A tryptophan on a β-strand is the landmark of this site, with a stretch rich in proline and several acidic side chains nearby. The target is an (S)-ureidoglycine aminohydrolase cupin domain-containing protein from Alphaproteobacteria, and the binder is a nanobody of 122 residues.

Target sequence: MDALYFYDVTKLGTPEPGAPVPDRVVEGAPTNKTWEIEVTPDGSVSTGIWEVQGGAWRVVKETWEFCTIIEGESELIEDGKEPRRITVGDSFIMRPGHSYIWRVITPTKKIYVIREDV

Starting nanobody: QLQLVESGGGLVQAGGSLRLSCTASGFKRYMGWFRQGPGKEREFVASISRSGRSTYYADSVKGRFTISRDNAKNTLYLQMNSLKSEDTAVYYCATTNGPDPLTVEEEYYPYWGKGTRVTVSS

Predicted structure:
Amino acid sequence: MDALYFYDVTKLGTPEPGAPVPDRVVEGAPTNKTWEIEVTPDGSVSTGIWEVQGGAWRVVKETWEFCTIIEGESELIEDGKEPRRITVGDSFIMRPGHSYIWRVITPTKKIYVIREDV
Amino acid sequence: QLQLVESGGGLVQAGGSLRLSCTASGFKRYMGWFRQGPGKEREFVASISRSGRSTYYADSVKGRFTISRDNAKNTLYLQMNSLKSEDTAVYYCATTNGPDPLTVEEEYYPYWGKGTRVTVSS
Repeated sequence: MDALYFYDVTKLGTPEPGAPVPDRVVEGAPTNKTWEIEVTPDGSVSTGIWEVQGGAWRVVKETWEFCTIIEGESELIEDGKEPRRITVGDSFIMRPGHSYIWRVITPTKKIYVIREDV
Repeated sequence: QLQLVESGGGLVQAGGSLRLSCTASGFKRYMGWFRQGPGKEREFVASISRSGRSTYYADSVKGRFTISRDNAKNTLYLQMNSLKSEDTAVYYCATTNGPDPLTVEEEYYPYWGKGTRVTVSS
């Protein structure tokens, strides 16, 4: 195994498709694709690339996640707060135990690192 | 290799209960149960998040079936109560990876078990 891995969105393989359950859809028909790049042997940490398009849904976060937006534009909307616009170059942490709306403005892609809440 | 093995199927009288199990040989984020009745298309039954805190059920089983998981044993469960003849089916466990969220569409589950048969007699 090489010492280094460099993310390259132009060389990704076949993604796993997905979508939120209907009860969490707020607008349109959002769908996503996941390219899981690496998972630690015990499964506690994973990293990859994720893309979403086509609407808005309520995120219910059960894991700790760091991510960086590498393409597109979306909004994150916490209950009772002003929407926060996110676009290429933005990095943020999504903490477990919280929920909010992710609204897609243009197809949005992120690099993520997730730690399972164990 | 990720492998899924269902167990616990069998013959039961209407009104009865069964508990299905599915053991997995690897790490799973999201797990679900699907079923295929005689002459029918495979349909979603229930799904559960890695932590177990989020669940989703098909309307036809809501209130009667309970999905749960034991991550220490890499095992998924489906407790089926108040069984009806229309619950007769081969039950499949399935799993998918991804950072978010639960899904109901079988096309989003790339990994499947072989199924376990449940027959509910009237």

All structures and binding outcomes here are computed rather than measured. Numbering runs sequentially along each chain, not by an antibody scheme. The starting nanobody is the first running best.

Versus the running best, T103->Y with Y108->F is predicted to bind about equally well. T103 hydrogen-bonds to the backbone of target A19, whereas Y103 rests against target G18. F108 keeps the tyrosine's packing on target P17, G18 and A19. Neither mutation is kept.

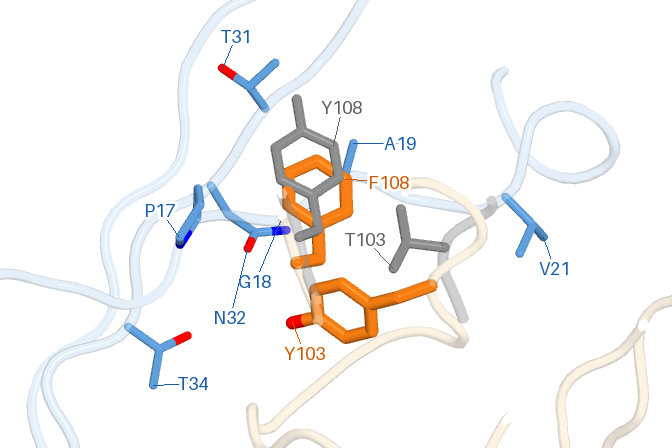
T103->Y and Y108->F, with old side chains gray, new ones orange and target residues, including P17, G18 and A19, blue. Throughout, dashed lines are the polar contacts of just the one model drawn; the discussion ignores those that don't recur across predictions.

For Y108->F alone, the computed result is parity with the running best. Either ring covers target P17 to A19, so the hydroxyl appears dispensable. Binder D100 loses its salt bridge to target K61 at no evident cost. Y108 stays.

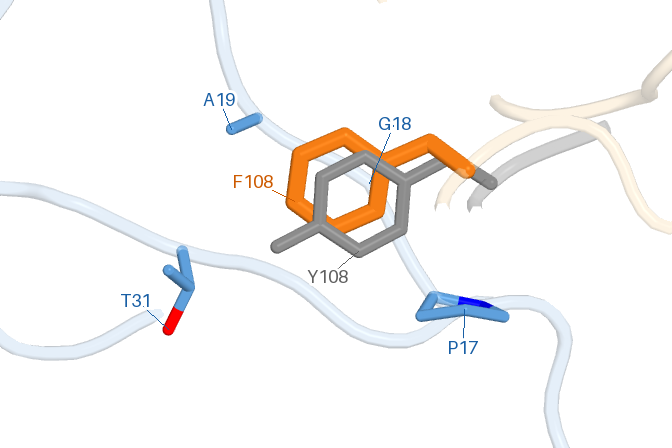
Y108->F beside target P17, G18, A19 and T31.

The G52->N and N97->R pair is roughly neutral for predicted affinity. Beforehand, G52 has no stable contact and the backbone of N97 bonds to target E16. The candidate cannot be placed reliably on the target, so contacts cannot explain the tie, and it is set aside.

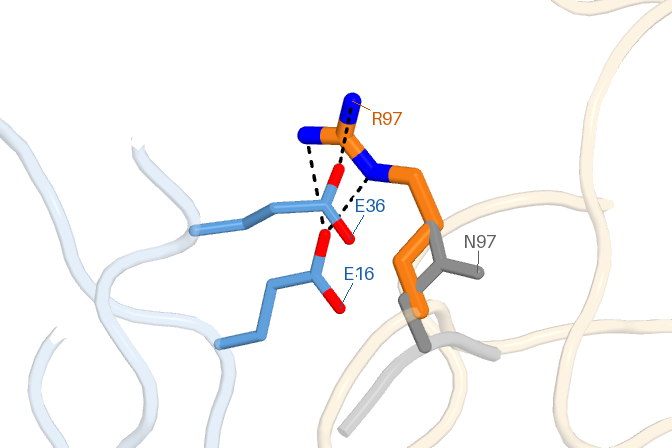
N97->R with target E16 and E36.

S49->N with Y56->W is evaluated next, and the prediction is neutral. S49 hydrogen-bonds to target E62, and Y56 lies across target V21, P22 and D23. Whether the replacements do likewise is unknown, since the new pose is uncertain. The running best stands.

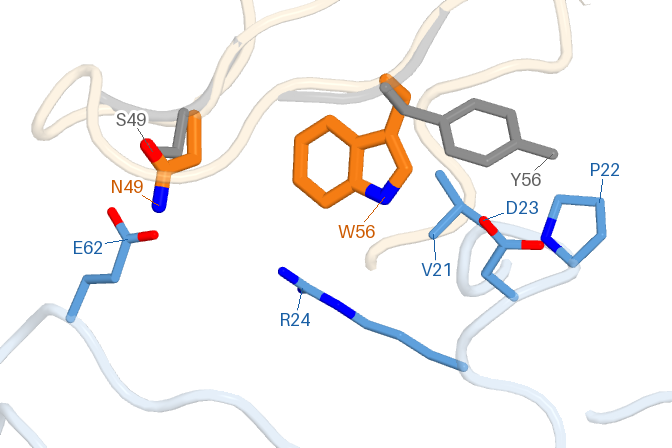
S49->N and Y56->W laid onto the earlier pose, near target V21 to R24 and E62.

Against the running best, P99->I with P101->S is predicted to bind far better. P99 packs against target T34, W50, Y112 and I114. I99 retains most of that packing and adds backbone hydrogen bonds to target N32, T34 and W50. S101 exchanges proline's packing on target A19 and P20 for a hydrogen bond to the A19 backbone.

Proline has no backbone NH and restricts a loop's shape, so removing both plausibly lets this loop settle against the target, though neither mutation is tested alone. Elsewhere, binder F27 gains contact with target V39 and E116. This candidate becomes the running best.

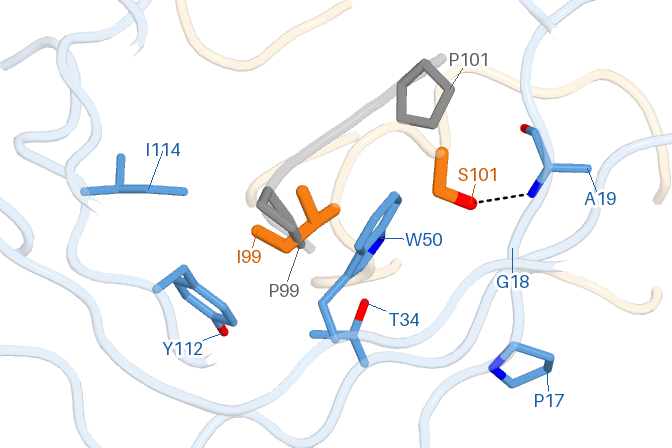
P99->I and P101->S among target A19, T34, W50, Y112 and I114.

For R29->F with Y56->D, the modelled result is a large loss in binding. R29 forms salt bridges with target E36 and E116 and a hydrogen bond with target S46, none of which phenylalanine can supply. D56 gives up the ring's packing on target V21 to D23. Neither new residue holds a contact, the nanobody sits differently, and the pair is dropped.

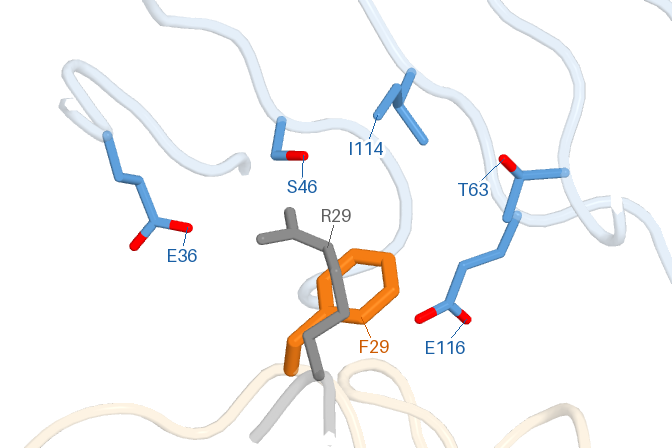
R29->F near target E36, S46 and E116.

The N97->S mutation reduces predicted affinity. Serine preserves the backbone bond to target E16 and even adds a hydrogen bond to target E36. However, binder F27 comes away from target V39 and E116, so losses elsewhere may outweigh the local gain. N97 is retained.

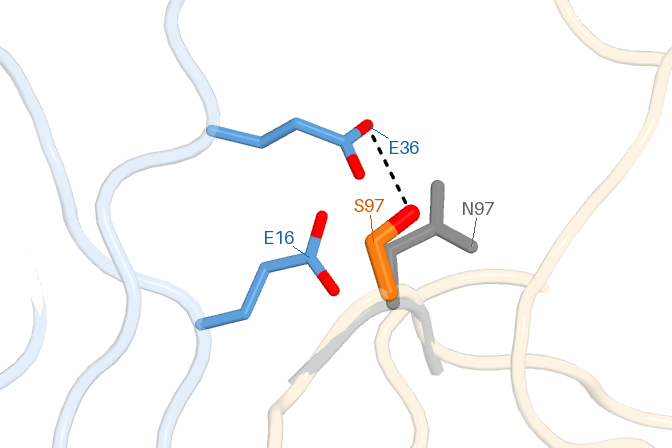
N97->S beside target E16 and E36.

On D100->I with V104->W, the computed call is strongly unfavorable. D100 bonds through its backbone to target N32 and leans on target W57, while V104 meets target P22. The bulkier hydrophobic pair may not fit, but without a trustworthy pose that remains a guess. Both are discarded.

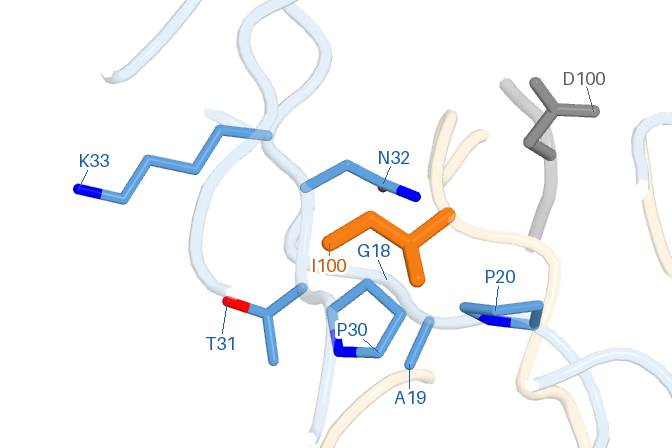
D100->I laid onto the earlier pose, near target G18 to P20 and P30 to K33.

Versus the running best, T96->N with G98->A is expected to bind better. N96 only grazes target E16, to which T96 hydrogen-bonds, and A98 keeps glycine's backbone bond to that glutamate. The gains lie with their neighbors: binder N97 bonds to target E36, binder I99 reaches target I114, and binder D100 bonds to target W57. The pair may subtly reshape the loop, and both mutations are carried forward.

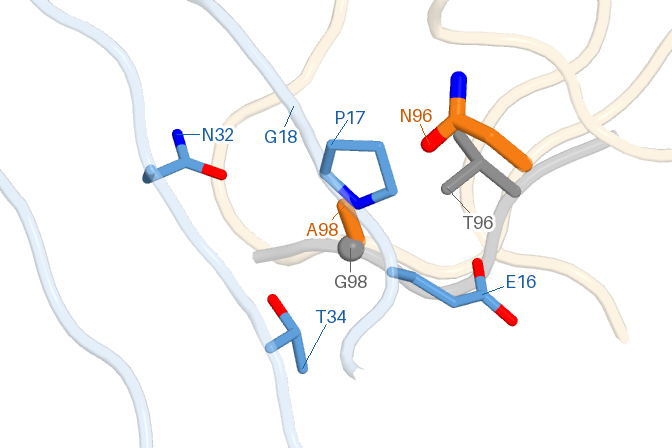
T96->N and G98->A near target E16, P17, G18, N32 and T34.

With T103->I and E107->M, predicted binding falls far below the running best. Threonine's packing on target A19 gives way to glancing contacts, and M107 loses the glutamate's light touch on target P17. Binder D100 also loses its hydrogen bonds to target N32 and W57, suggesting a disturbed loop. The candidate is rejected.

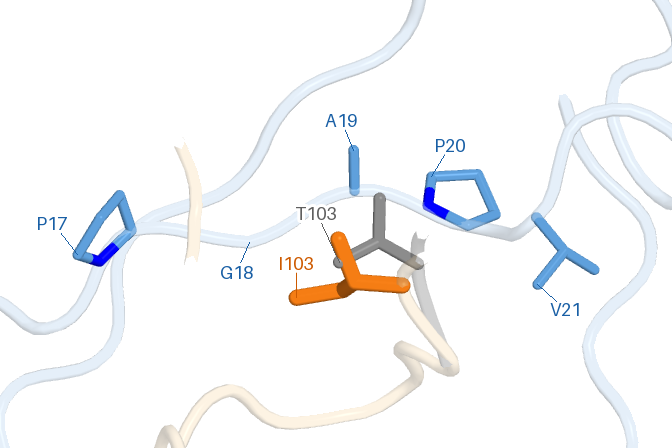
T103->I alongside target P17 to V21.

The K28->T mutation enhances predicted affinity. Neither residue makes lasting contact with the target, so the effect is presumably indirect. Next door, binder F27 now packs against target V39 and G43, perhaps because β-branched threonine favors a suitable backbone shape. The salt bridge to target D117 also passes from binder R53 to binder R50. T28 joins the running best.

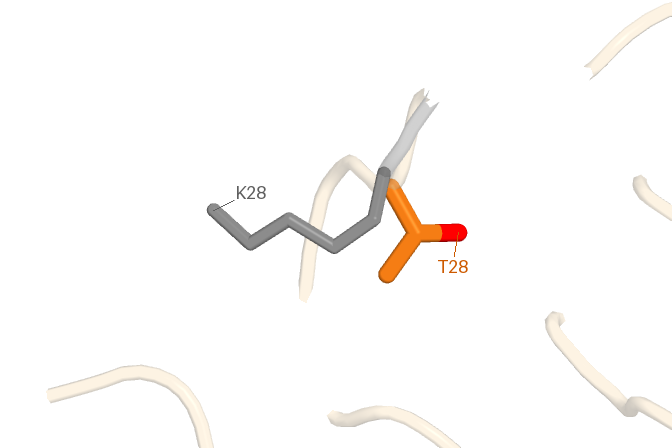
K28->T, with no target residue close enough to be drawn.

I99->Y with L102->Q is evaluated, and the prediction is strongly unfavorable. Tyrosine gains hydrogen bonds to target K61, E65 and K110, but gives up isoleucine's packing on target T34 and Y112 and its backbone bond to target N32. Q102 keeps the backbone pairing with target V21 but loses leucine's packing there. The added polar contacts apparently do not repay the lost hydrophobic fit, and neither mutation is kept.

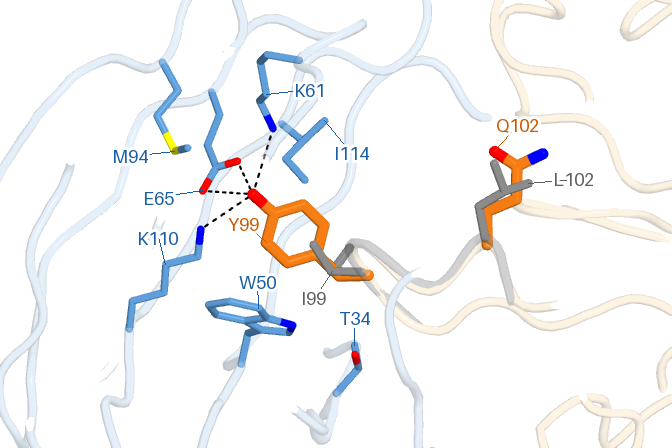
I99->Y and L102->Q with target T34, W50, K61, E65, K110 and I114.

Compared with the running best, S49->R with A98->S is predicted to bind worse. R49 trades serine's hydrogen bond to target E62 for a salt bridge with target E116. S98 bonds to target E16 and P17, which alanine only brushes in the running best. Meanwhile binder Y111 loses target E16 and binder I99 loses target I114, so the new bonds may displace useful ones. The pair is dropped.

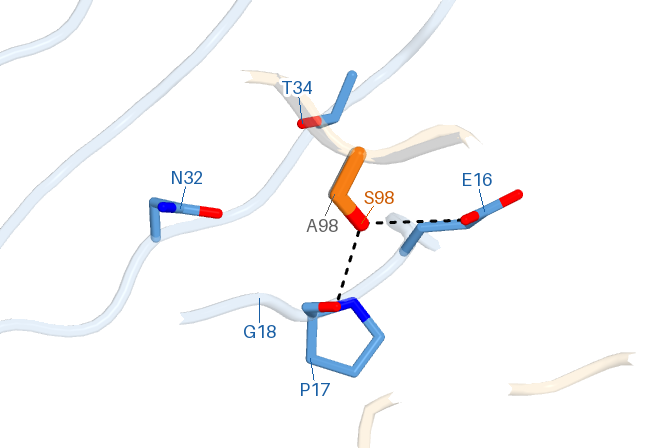
A98->S near target E16, P17, G18, N32 and T34.

For R29->G with S101->T, the computed result is a large loss. Glycine removes the arginine's links to target E36, S46 and E116, while T101 loses serine's hold on target G18 and A19. The pose shifts. As in the earlier candidate lacking R29, this suggests an anchoring role, although a second mutation again clouds the attribution. The running best is unchanged.

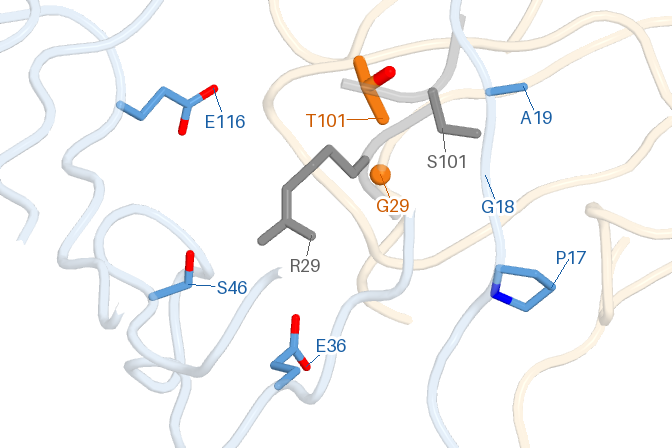
R29->G and S101->T with target P17 to A19, E36, S46 and E116.

The N96->T and E107->K pair is about neutral for predicted affinity. T96 regains its hydrogen bond to target E16, and K107 loses a marginal contact with target P17. The tie hints that A98 matters more than N96 in their joint gain, without isolating it. Neither mutation is adopted.

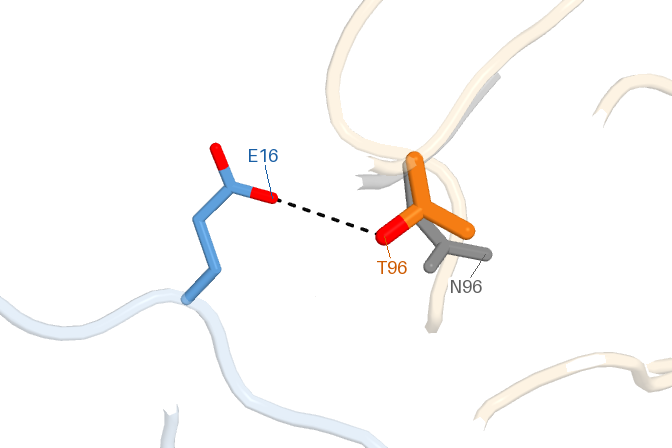
N96->T beside target E16.

On F27->S with S49->H, the modelled call is unfavorable. Serine loses the phenyl ring's packing on target V39, G43 and E116, and H49 rests against target E62 without the hydrogen bond that S49 makes. Either loss could contribute, and the candidate is set aside.

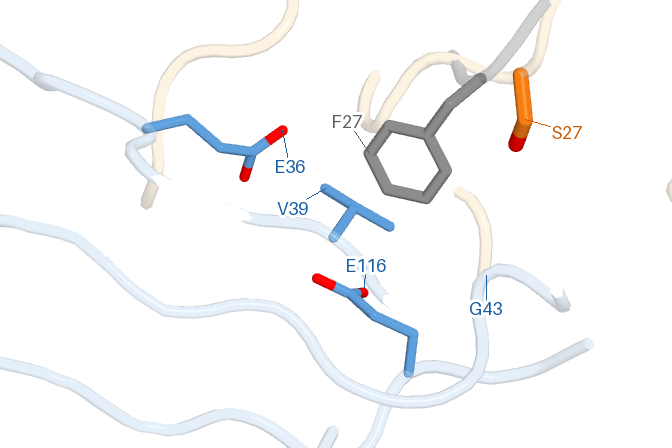
F27->S near target E36, V39, G43 and E116.

The best design of the series carries K28->T, T96->N, G98->A, P99->I and P101->S. It is predicted to bind far better than the start, with a confidently modelled interface.

Final nanobody: QLQLVESGGGLVQAGGSLRLSCTASGFTRYMGWFRQGPGKEREFVASISRSGRSTYYADSVKGRFTISRDNAKNTLYLQMNSLKSEDTAVYYCATNNAIDSLTVEEEYYPYWGKGTRVTVSS

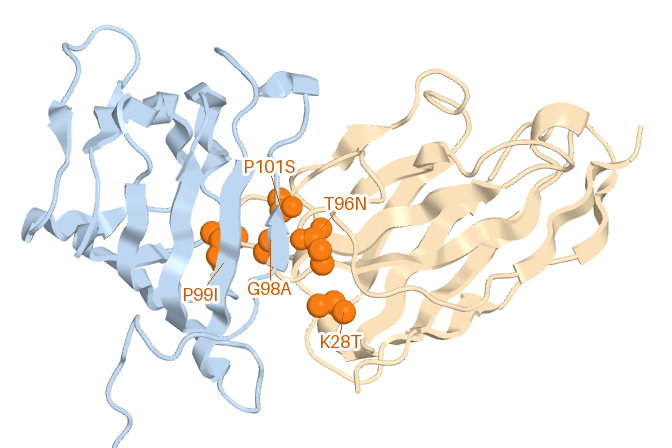
The whole final complex, with the target pale blue, the binder pale orange and side chains that differ from the start as orange spheres.

For this target, the predictions favor a binder loop that offers both backbone hydrogen bonds and compact hydrophobic packing. That means isoleucine at 99 against target T34, W50, Y112 and I114, aspartate at 100 by target N32 and W57, serine at 101 by target A19, and leucine at 102 on target V21. The target's acidic residues are met by arginine at 29 (E36 and E116), arginine at 50 (D117), and serines at 49, 51 and 54 (E62). Aromatic rings at binder positions 27, 56 and 108 supply further packing, with tyrosine or phenylalanine serving at 108, and threonine at 28 appears to help indirectly.

Although most of the evidence comes from paired mutations, the predictions argue against prolines at binder positions 99 and 101, removing R29 or F27, and putting bulkier side chains at 99 to 104 of the final loop. They also disfavor a new hydrogen bond when it comes at the expense of established packing.